The target is a nuclear transport factor 2 family protein from Pelagibacterium.

Target sequence: MDEPERIVTSWCDAITRRDKDAFLGLCHEAVAFYGPEGAGVGHEVVSDWFDAEPMRITIKDMRTDGLTVRLDHHIDWLDANGDVEYEADNAAQIEIRDAKVYSYRRVEEPPHVAEDPVVSP

Starting nanobody, numbered sequentially along the chain: QVQLVESGGGLVQPGGRLRLSCAASGFTFITYKMQWYRQSPGTERELVAAIRWLFGRIDYGDSVKGRFTISRDNAKTTVYLEMNSLKPEDTATYYCSATHGSTTYWGRGTQVTVSS

Folding the sequences together gives this model.
């Protein structure tokens, strides 16, 4: 497993285990989260997000190009009892800098049309 | 401190449309799950729509899918509900809510009445 993939795995695992100190320790001080409904920057925002949205992340696939990791993952959002209240598949592009998550950018749709037929069986 | 102020309710004919707004203040808007709930006379409060920031996750109640659209404007700290093809059964008090972890805040509600 490449170092960027190991970092992303540990970061997702910290979220799933609700280990906030480990999560923040793997976030660059200038970390930025980009979603379709806006962007948030810095430890204060991502710390607040961590508390706001308890979830379990299951990694489905990672594709690495240098310090960029394309992450396909499943998210279970949890209620106050720790039970799954909603779930969905998502994709994101993650940038690593200084051995930490520098950015997490939600991608609209998995880009399957042009790239996959050649590498399948 | 935390304030959620709904507006845009009113009386409308079946098949009509309305746009509800909820102006929010007193918290870090982007990290909150923003929601619309409604309560009809004689029923329990039910989820109409919910929207999150990071994953763009949007949920709709089954009875409003395809007719209602939730959206948010983070710069104006405002959440919207576009209601189309309104039916008499949509008559209710509509409440804006904001959830962070296990804490939920509620607005005072705005009345929507769909009647001929």
């Amino acid at each position: 497993m490449d170092e960027p993939e190991r970092i992303v795995t540990s970061w997702c695992d910290a979220i799933t285990r609700r280990d906030k100190d480990a999560f923040l320790g793997l976030c660059h001080e200038a970390v930025a989260f980009y979603g379709p409904e806006g962007a948030g920057v810095g430890h204060e925002v991502v710390s607040d997000w961590f508390d706001a949205e308890p979830m379990r992340i299951t990694i489905k696939d990672m594709r690495t190009d240098g310090l960029t990791v394309r992450l396909d993952h499943h998210i279970d959002w949890l209620d106050a009892n720790g039970d799954v209240e909603y779930e969905a598949d998502n994709a994101a592009q993650i940038e690593i800098r200084d051995a930490k998550v520098y950015s997490y950018r939600r991608v609209e749709e998995p880009p399957h049309v042009a790239e996959d037929p050649v590498v399948s069986p | 401190q935390v304030q959620l102020v709904e507006s845009g309710g009113g009386l409308v004919q079946p098949g009509g449309r309305l746009r509800l707004s909820c102006a929010a203040s007193g918290f870090t808007f982007i990290t909150y799950k923003m929601q619309w709930y409604r309560q009809s006379p004689g029923t329990e409060r039910e989820l109409v729509a919910a929207i999150r920031w990071l994953f763009g996750r949007i949920d709709y109640g089954d009875s409003v899918k395809g007719r209602f659209t939730i959206s948010r404007d983070n710069a104006k700290t405002t959440v919207y509900l576009e209601m189309n093809s309104l039916k008499p059964e949509d008559t209710a008090t509509y409440y804006c809510s904001a959830t962070h972890g296990s804490t939920t805040y509620w607005g005072r509600g705005t009345q929507v009445t769909v009647s001929s």

Every structure and binding outcome here is computed, and none has been measured.

## Variant 1: position 53

What happens on mutating the binder's tryptophan 53 to phenylalanine? This CDR2 residue lies against the target's Phe33, Glu37, Gly38, Ala39, Gly40, Val45 and Trp49, and hydrogen-bonds to the Gly38 backbone.

Prediction: The variant ranks far worse than the starting design, which remains the incumbent. No reliable binding pose emerges. Phenylalanine is smaller and lacks the indole NH, so it probably can neither cover this patch nor supply the hydrogen bond.

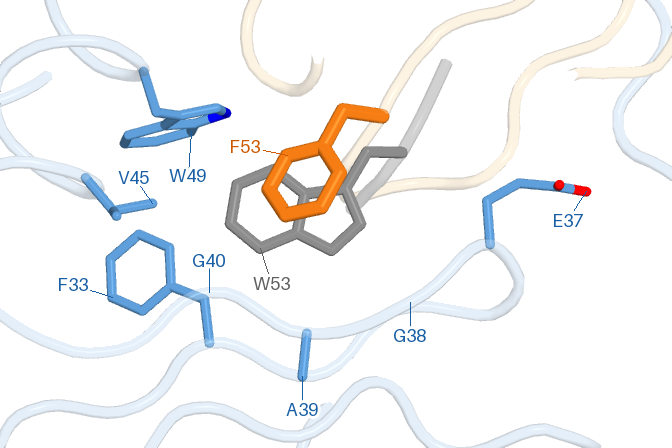
Tryptophan 53 to phenylalanine near the target's Phe33, Gly38, Val45 and Trp49, with the old side chain gray, the new one orange and target residues blue. Here and below, any dashes link polar atoms that lie close in one sampled model; the text counts only contacts that most of the models share.

## Variant 2: position 101

In CDR3, the binder's Gly101 only grazes the target's Asp51 and Ala52. How does glycine 101 to arginine fare?

Prediction: Predicted affinity falls, and the incumbent stays. The arginine forms a salt bridge with Asp51 but also comes close to the target's Lys20. Repulsion between the positive charges, or the loss of glycine's flexibility, may outweigh the new bridge.

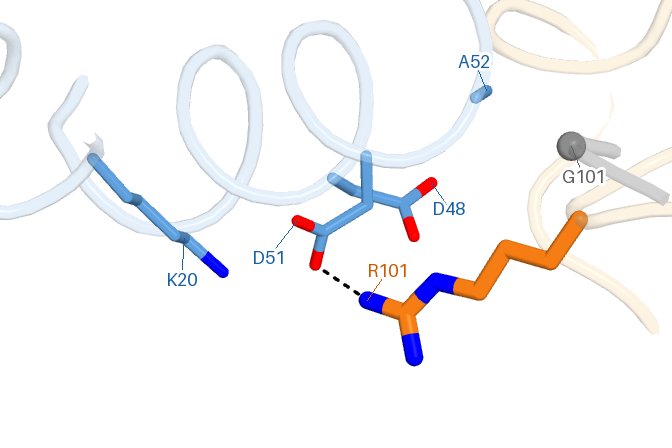
Glycine 101 to arginine beside the target's Lys20, Asp51 and Ala52.

## Variant 3: positions 53, 54 and 55

What follows from tryptophan 53 to alanine, leucine 54 to proline and phenylalanine 55 to valine together? Alongside Trp53, the binder's Leu54 touches the target's Phe33, Trp49 and Tyr104. Its Phe55 sits among the target's Trp49, Met55, Ile75, Trp77, Asn90 and Tyr104, with a backbone hydrogen bond to Arg106.

Prediction: The trio is predicted to destabilize the complex severely, leaving its arrangement uncertain, and is discarded. Much nonpolar surface disappears and proline constrains the loop, but no single mutation can be blamed.

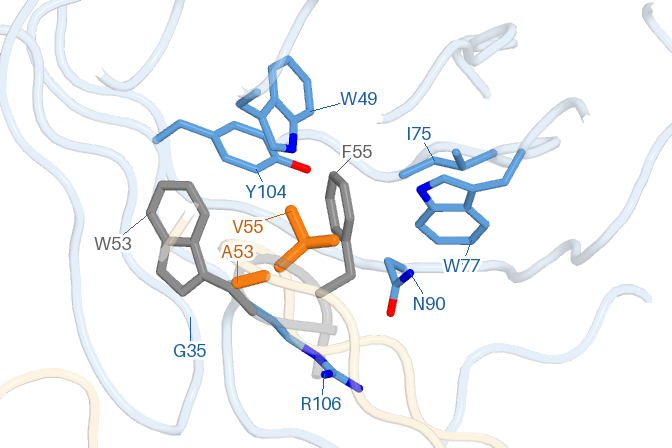
Phenylalanine 55 to valine and tryptophan 53 to alanine, with the target's Trp49, Ile75, Trp77 and Tyr104.

## Variant 4: position 54

The binder's Leu54 rests on the target's Phe33, Trp49 and Tyr104. What does leucine 54 to valine do?

Prediction: This variant ranks better and becomes the incumbent. Val54 keeps Phe33 and Tyr104, trades Trp49 for Tyr34 and Gly35, and makes a backbone hydrogen bond to the target's Arg106. The binder's Phe55 leaves the target's Trp77, reaches Phe33 and moves its backbone bond from Arg106 to Asn90, while the binder's Gly56 bonds to Arg106. The shorter side chain seems to let the loop settle more closely against the target's strands.

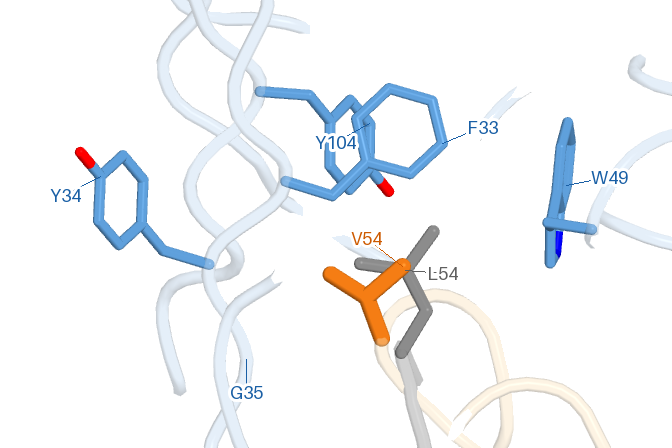
Leucine 54 to valine among the target's Phe33, Tyr34, Gly35, Trp49 and Tyr104.

## Variant 5: positions 52, 56 and 57

What is the combined effect of arginine 52 to proline, glycine 56 to arginine and arginine 57 to lysine? The binder's Arg52 pairs with the target's Glu53 and leans on Trp77. Gly56 has its backbone bond to the target's Arg106, and Arg57 touches the target's Ala88.

Prediction: The incumbent holds, as predicted affinity drops. Pro52 makes hardly any contact. Arg56 takes over Glu53 and Trp77 and also pairs with the target's Glu85, while Lys57 meets the target's Arg106 and Asp89 backbone. However, the binder's Lys33 loses its bridge to Glu85, Thr31 leaves Trp49, and Trp53 loses its bond to Gly38. Those losses may outweigh the new bridges.

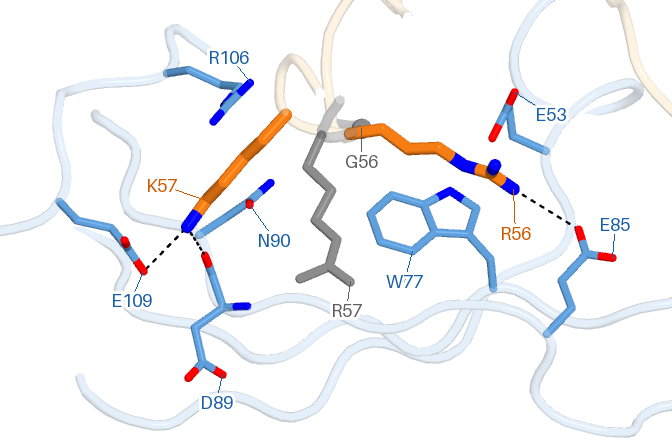
Arginine 57 to lysine and glycine 56 to arginine, with the target's Glu53, Trp77, Glu85, Asp89 and Arg106.

## Variant 6: positions 53 and 57

The binder's Trp53 spans the target's patch from Phe33 to Trp49 and bonds to Gly38, while Arg57 contacts the target's Ala88. How do tryptophan 53 to tyrosine and arginine 57 to histidine perform together?

Prediction: The pair ranks far worse, has no dependable pose and is dropped. Variant 1 makes position 53 the likelier cause, since tyrosine also lacks the indole's shape, although the histidine may contribute.

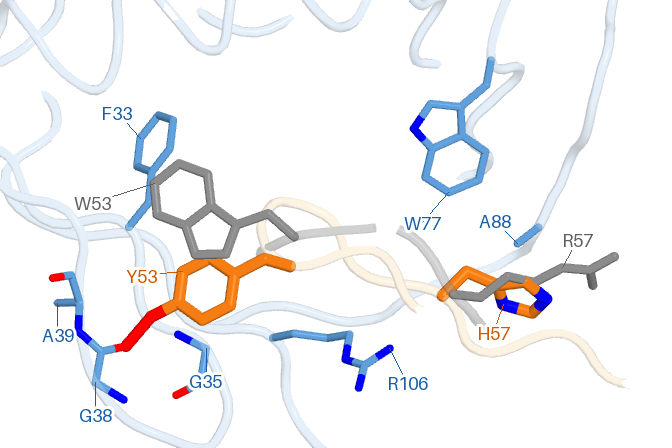
Tryptophan 53 to tyrosine and arginine 57 to histidine, with the target's Phe33, Gly38, Ala39 and Ala88.

## Variant 7: position 55

What comes of phenylalanine 55 to serine? The binder's ring now occupies a pocket lined by the target's Trp11, Phe33, Trp49, Met55, Ile75 and Tyr104, and its backbone bonds to Asn90.

Prediction: Predicted affinity falls steeply, and the binder cannot be placed with confidence. Serine presumably gives up the ring's nonpolar packing with nothing in this design to compensate. The incumbent keeps Phe55.

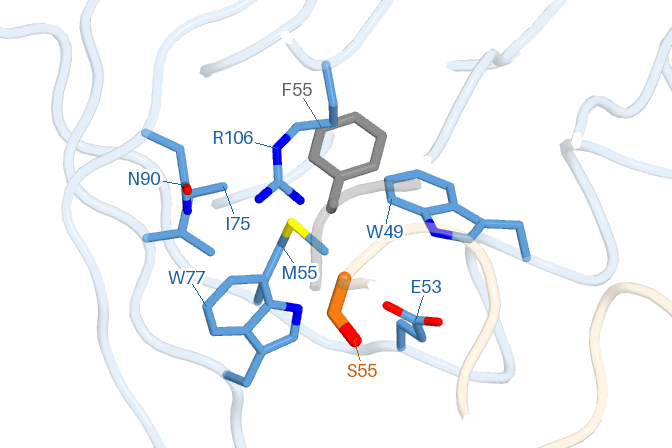
Phenylalanine 55 to serine near the target's Trp49, Met55, Ile75 and Asn90.

## Variant 8: position 55

How does phenylalanine 55 to histidine fare, offering a polar ring to the same pocket around the target's Trp49, Met55 and Ile75?

Prediction: It ranks far worse than the incumbent and is set aside. The pose shifts, and His55 lies against the target's Trp77 and Tyr86 instead. The binder's Arg52 loses Trp77, and Val54 exchanges Tyr34 and Gly35 for Trp49. Histidine is probably too polar for the pocket, and its new contacts seem a poor substitute.

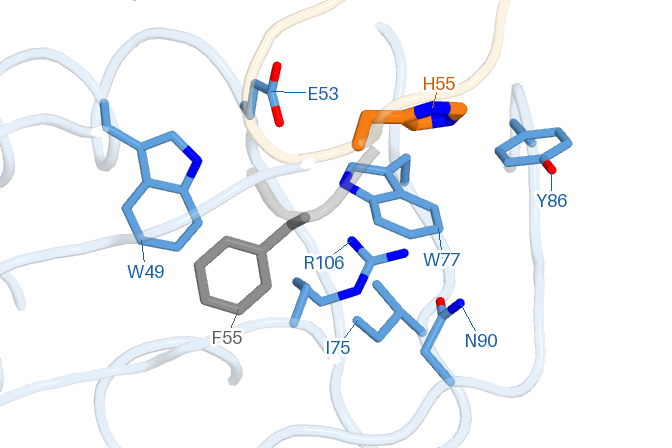
Phenylalanine 55 to histidine, with the target's Trp49, Ile75, Trp77 and Tyr86.

## Variant 9: positions 31 and 59

In CDR1, the binder's Thr31 touches the target's Asp48 and Trp49 and hydrogen-bonds to Asp48. In CDR2, Asp59 touches the target's Tyr86. What do threonine 31 to valine and aspartate 59 to tyrosine do together?

Prediction: The pair is predicted to stabilize the complex, and both mutations enter the incumbent. Val31 gives up the hydrogen bond but packs against the target's helix at Asp48, Trp49 and Ala52. Tyr59 makes no lasting contact. Added nonpolar packing could explain the gain, as could removing a negative charge near an acidic target; the two mutations are not tested separately.

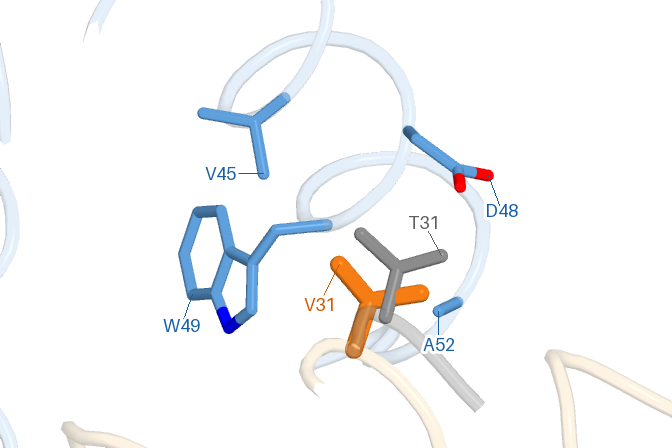
Threonine 31 to valine beside the target's Asp48, Trp49 and Ala52.

## Variant 10: position 55

With Val31 and Tyr59 in place, what does phenylalanine 55 to serine do? The binder's ring still contacts the target's Phe33, Trp49, Met55, Ile75 and Tyr104.

Prediction: Once again the variant ranks far worse and yields no trustworthy pose, so the incumbent stands. The mutations at 31 and 59 apparently cannot make up for the missing ring.

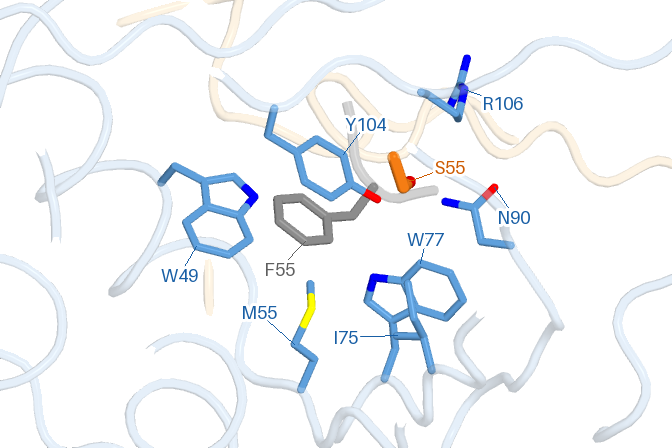
Phenylalanine 55 to serine, laid onto the earlier design's pose, with the target's Trp49, Met55, Ile75 and Tyr104.

## Variant 11: position 57

The binder's Arg57 now only brushes the target's Trp77, Ala88, Asp89, Asn90 and Arg106. What is the effect of arginine 57 to tryptophan?

Prediction: Predicted affinity is essentially unchanged, and the incumbent keeps its arginine. Trp57 rests against Ala88 and Asn90, which seem to accommodate a large ring without rewarding it.

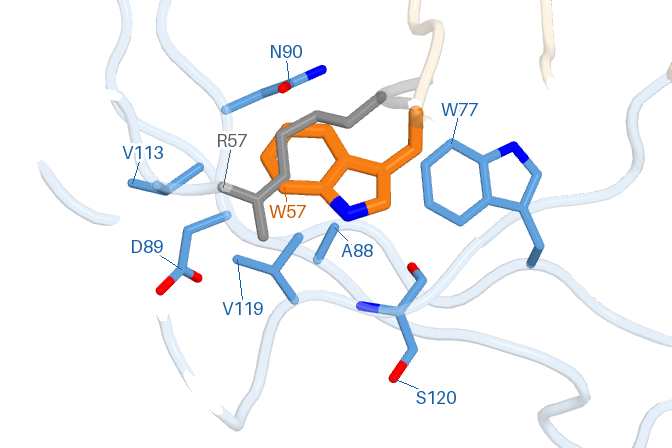
Arginine 57 to tryptophan near the target's Trp77, Ala88 and Asn90.

## Variant 12: positions 33, 55 and 57

What happens when lysine 33 to arginine, phenylalanine 55 to serine and arginine 57 to tryptophan are combined? The binder's Lys33, in CDR1, forms a salt bridge with the target's Glu85. Phe55 fills the nonpolar pocket, and Arg57 makes only glancing contacts.

Prediction: Predicted affinity rises, and all three mutations are carried into the incumbent. Arg33 keeps the bridge. Ser55 touches the target's Trp77 and makes backbone hydrogen bonds to Asn90 and Arg106, while Val54 loses Tyr34 and Gly35. Trp57 now lies against the target's Trp77 and Tyr86, unlike in variant 11. The small serine may let the loop present tryptophan to this aromatic surface, compensating for the vacated pocket.

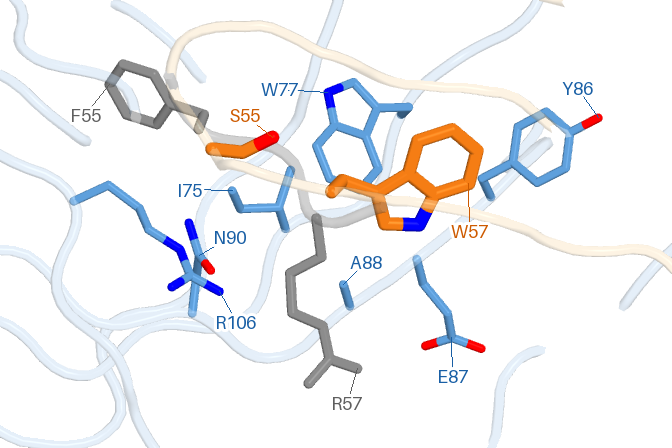
Phenylalanine 55 to serine and arginine 57 to tryptophan, with the target's Trp77, Tyr86, Asn90 and Arg106.

## Variant 13: position 33

The binder's Arg33 pairs with the target's Glu85. What does the reversal, arginine 33 to lysine, do?

Prediction: The two rank about equally, and the incumbent retains Arg33. Lysine forms the same salt bridge, so either positive side chain appears to serve. This points to Ser55 and Trp57 as the source of variant 12's gain, although neither helps alone.

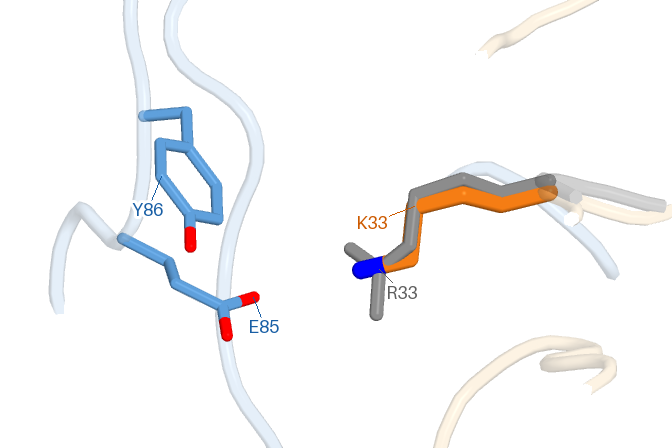
Arginine 33 to lysine beside the target's Glu85 and Tyr86.

## Variant 14: position 52

How does arginine 52 to isoleucine fare? The binder's arginine forms a salt bridge with the target's Glu53 and lies against Trp77.

Prediction: The mutation is predicted to destabilize the complex greatly and is not kept. The pose becomes uncertain. Isoleucine probably lacks both the charge to pair with Glu53 and the reach to cover Trp77.

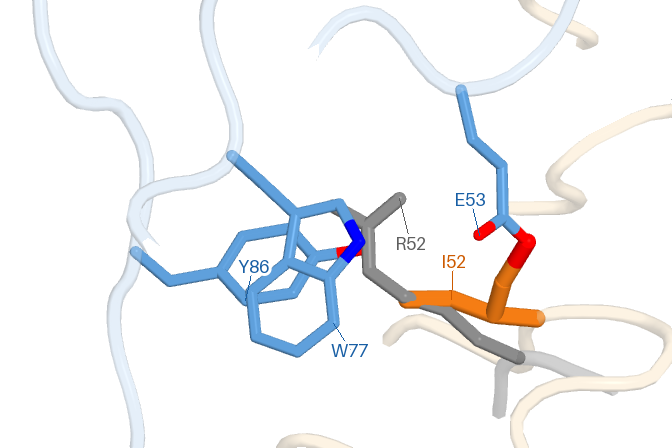
Arginine 52 to isoleucine near the target's Glu53, Trp77 and Tyr86.

## Variant 15: positions 52, 55 and 101

What results from arginine 52 to glycine, serine 55 to asparagine and glycine 101 to lysine? The binder's Arg52 engages the target's Glu53 and Trp77, and Ser55 meets Trp77, Asn90 and Arg106. Gly101 now shares a backbone-to-backbone hydrogen bond with the target's Ala52.

Prediction: This variant ranks far below the incumbent, without a credible pose. Given variant 14, losing Arg52 could be enough, so little can be concluded about the other two mutations.

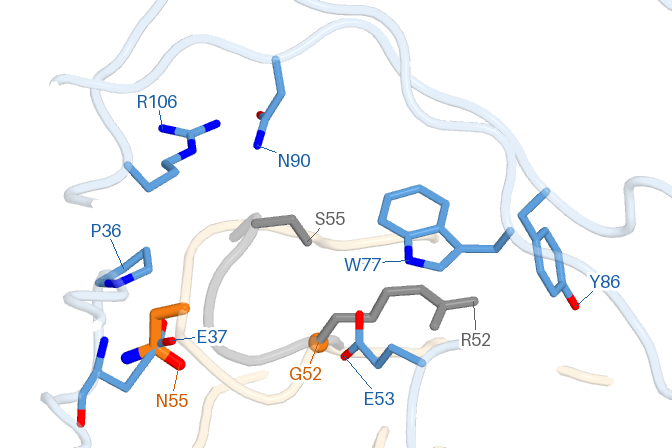
Serine 55 to asparagine and arginine 52 to glycine, laid onto the earlier design's pose, with the target's Glu53, Trp77, Asn90 and Arg106.

## Variant 16: positions 30 and 101

The binder's Ile30, in CDR1, skims the target's Gly38, Ala39 and Gly40, while Gly101 bonds to the target's Ala52 backbone. What do isoleucine 30 to valine and glycine 101 to methionine do?

Prediction: A large fall in predicted affinity leaves the incumbent in place, and no pose is well supported. A side chain at 101 may hinder the close backbone approach, consistent with variants 2 and 15, but an effect of Val30 cannot be excluded.

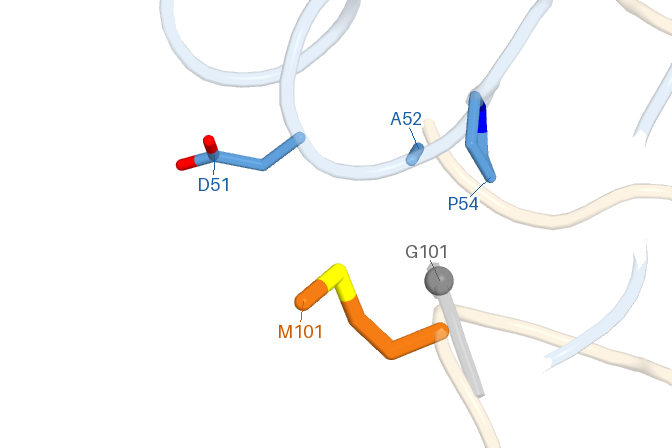
Glycine 101 to methionine beside the target's Asp51, Ala52 and Pro54.

## Variant 17: positions 53 and 54

What follows from tryptophan 53 to phenylalanine with valine 54 to aspartate? The binder's Trp53 still covers its patch and bonds to the target's Gly38, and Val54 contacts the target's Phe33 and Tyr104.

Prediction: The variant ranks far worse, and its placement is unresolved. Phenylalanine alone is costly in variant 1, and putting a charge among aromatic rings probably adds a penalty.

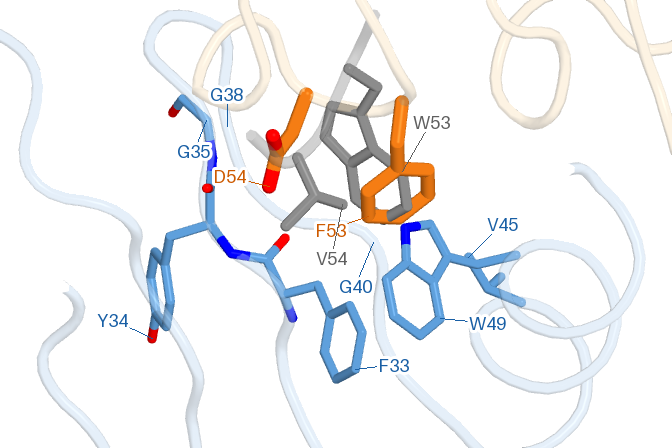
Tryptophan 53 to phenylalanine and valine 54 to aspartate, with the target's Phe33, Gly38, Val45 and Trp49.

## What the target wants

The best design overall is variant 12, which ranks far better than the start and has a confidently predicted interface. It carries Val31, Arg33, Val54, Ser55, Trp57 and Tyr59.

Final sequence: QVQLVESGGGLVQPGGRLRLSCAASGFTFIVYRMQWYRQSPGTERELVAAIRWVSGWIYYGDSVKGRFTISRDNAKTTVYLEMNSLKPEDTATYYCSATHGSTTYWGRGTQVTVSS

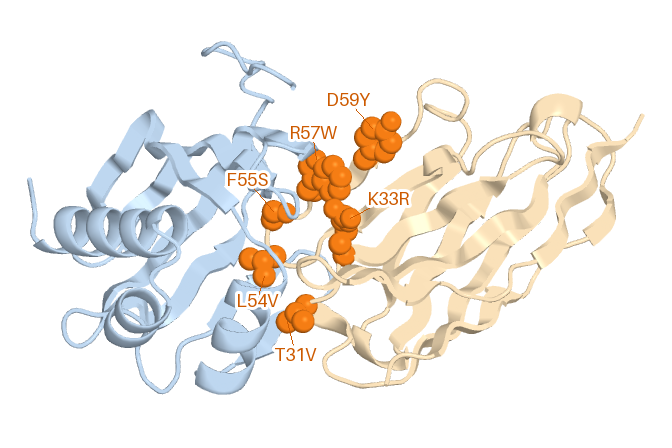
The whole final complex, with the target pale blue, the binder pale orange and side chains that differ from the start as orange spheres.

The predictions favor an interface centered on the binder's CDR2. Position 53 wants tryptophan, covering the target's Phe33, Val45 and Trp49 and bonding to Gly38. Position 52 wants arginine for the target's Glu53 and Trp77, and position 54 a compact nonpolar residue for Phe33 and Tyr104. Positions 55 and 57 are best chosen together: phenylalanine at 55 fills the nonpolar pocket, but serine there ranks better when tryptophan at 57 lies against the target's Trp77 and Tyr86.

Around this core, the predictions favor lysine or arginine at binder position 33 for the target's Glu85, and glycine at 101 next to the target's helix. Valine at 31 packs against the same helix, though its benefit is seen only together with Tyr59. The binder's His100 bonds to the target's Asp48, and framework residues Arg72 and Asn74 meet Glu37, but these are never varied.

The predictions argue against replacing the binder's Trp53 or Arg52, placing long side chains at 101, and putting a polar residue at 55 without tryptophan at 57.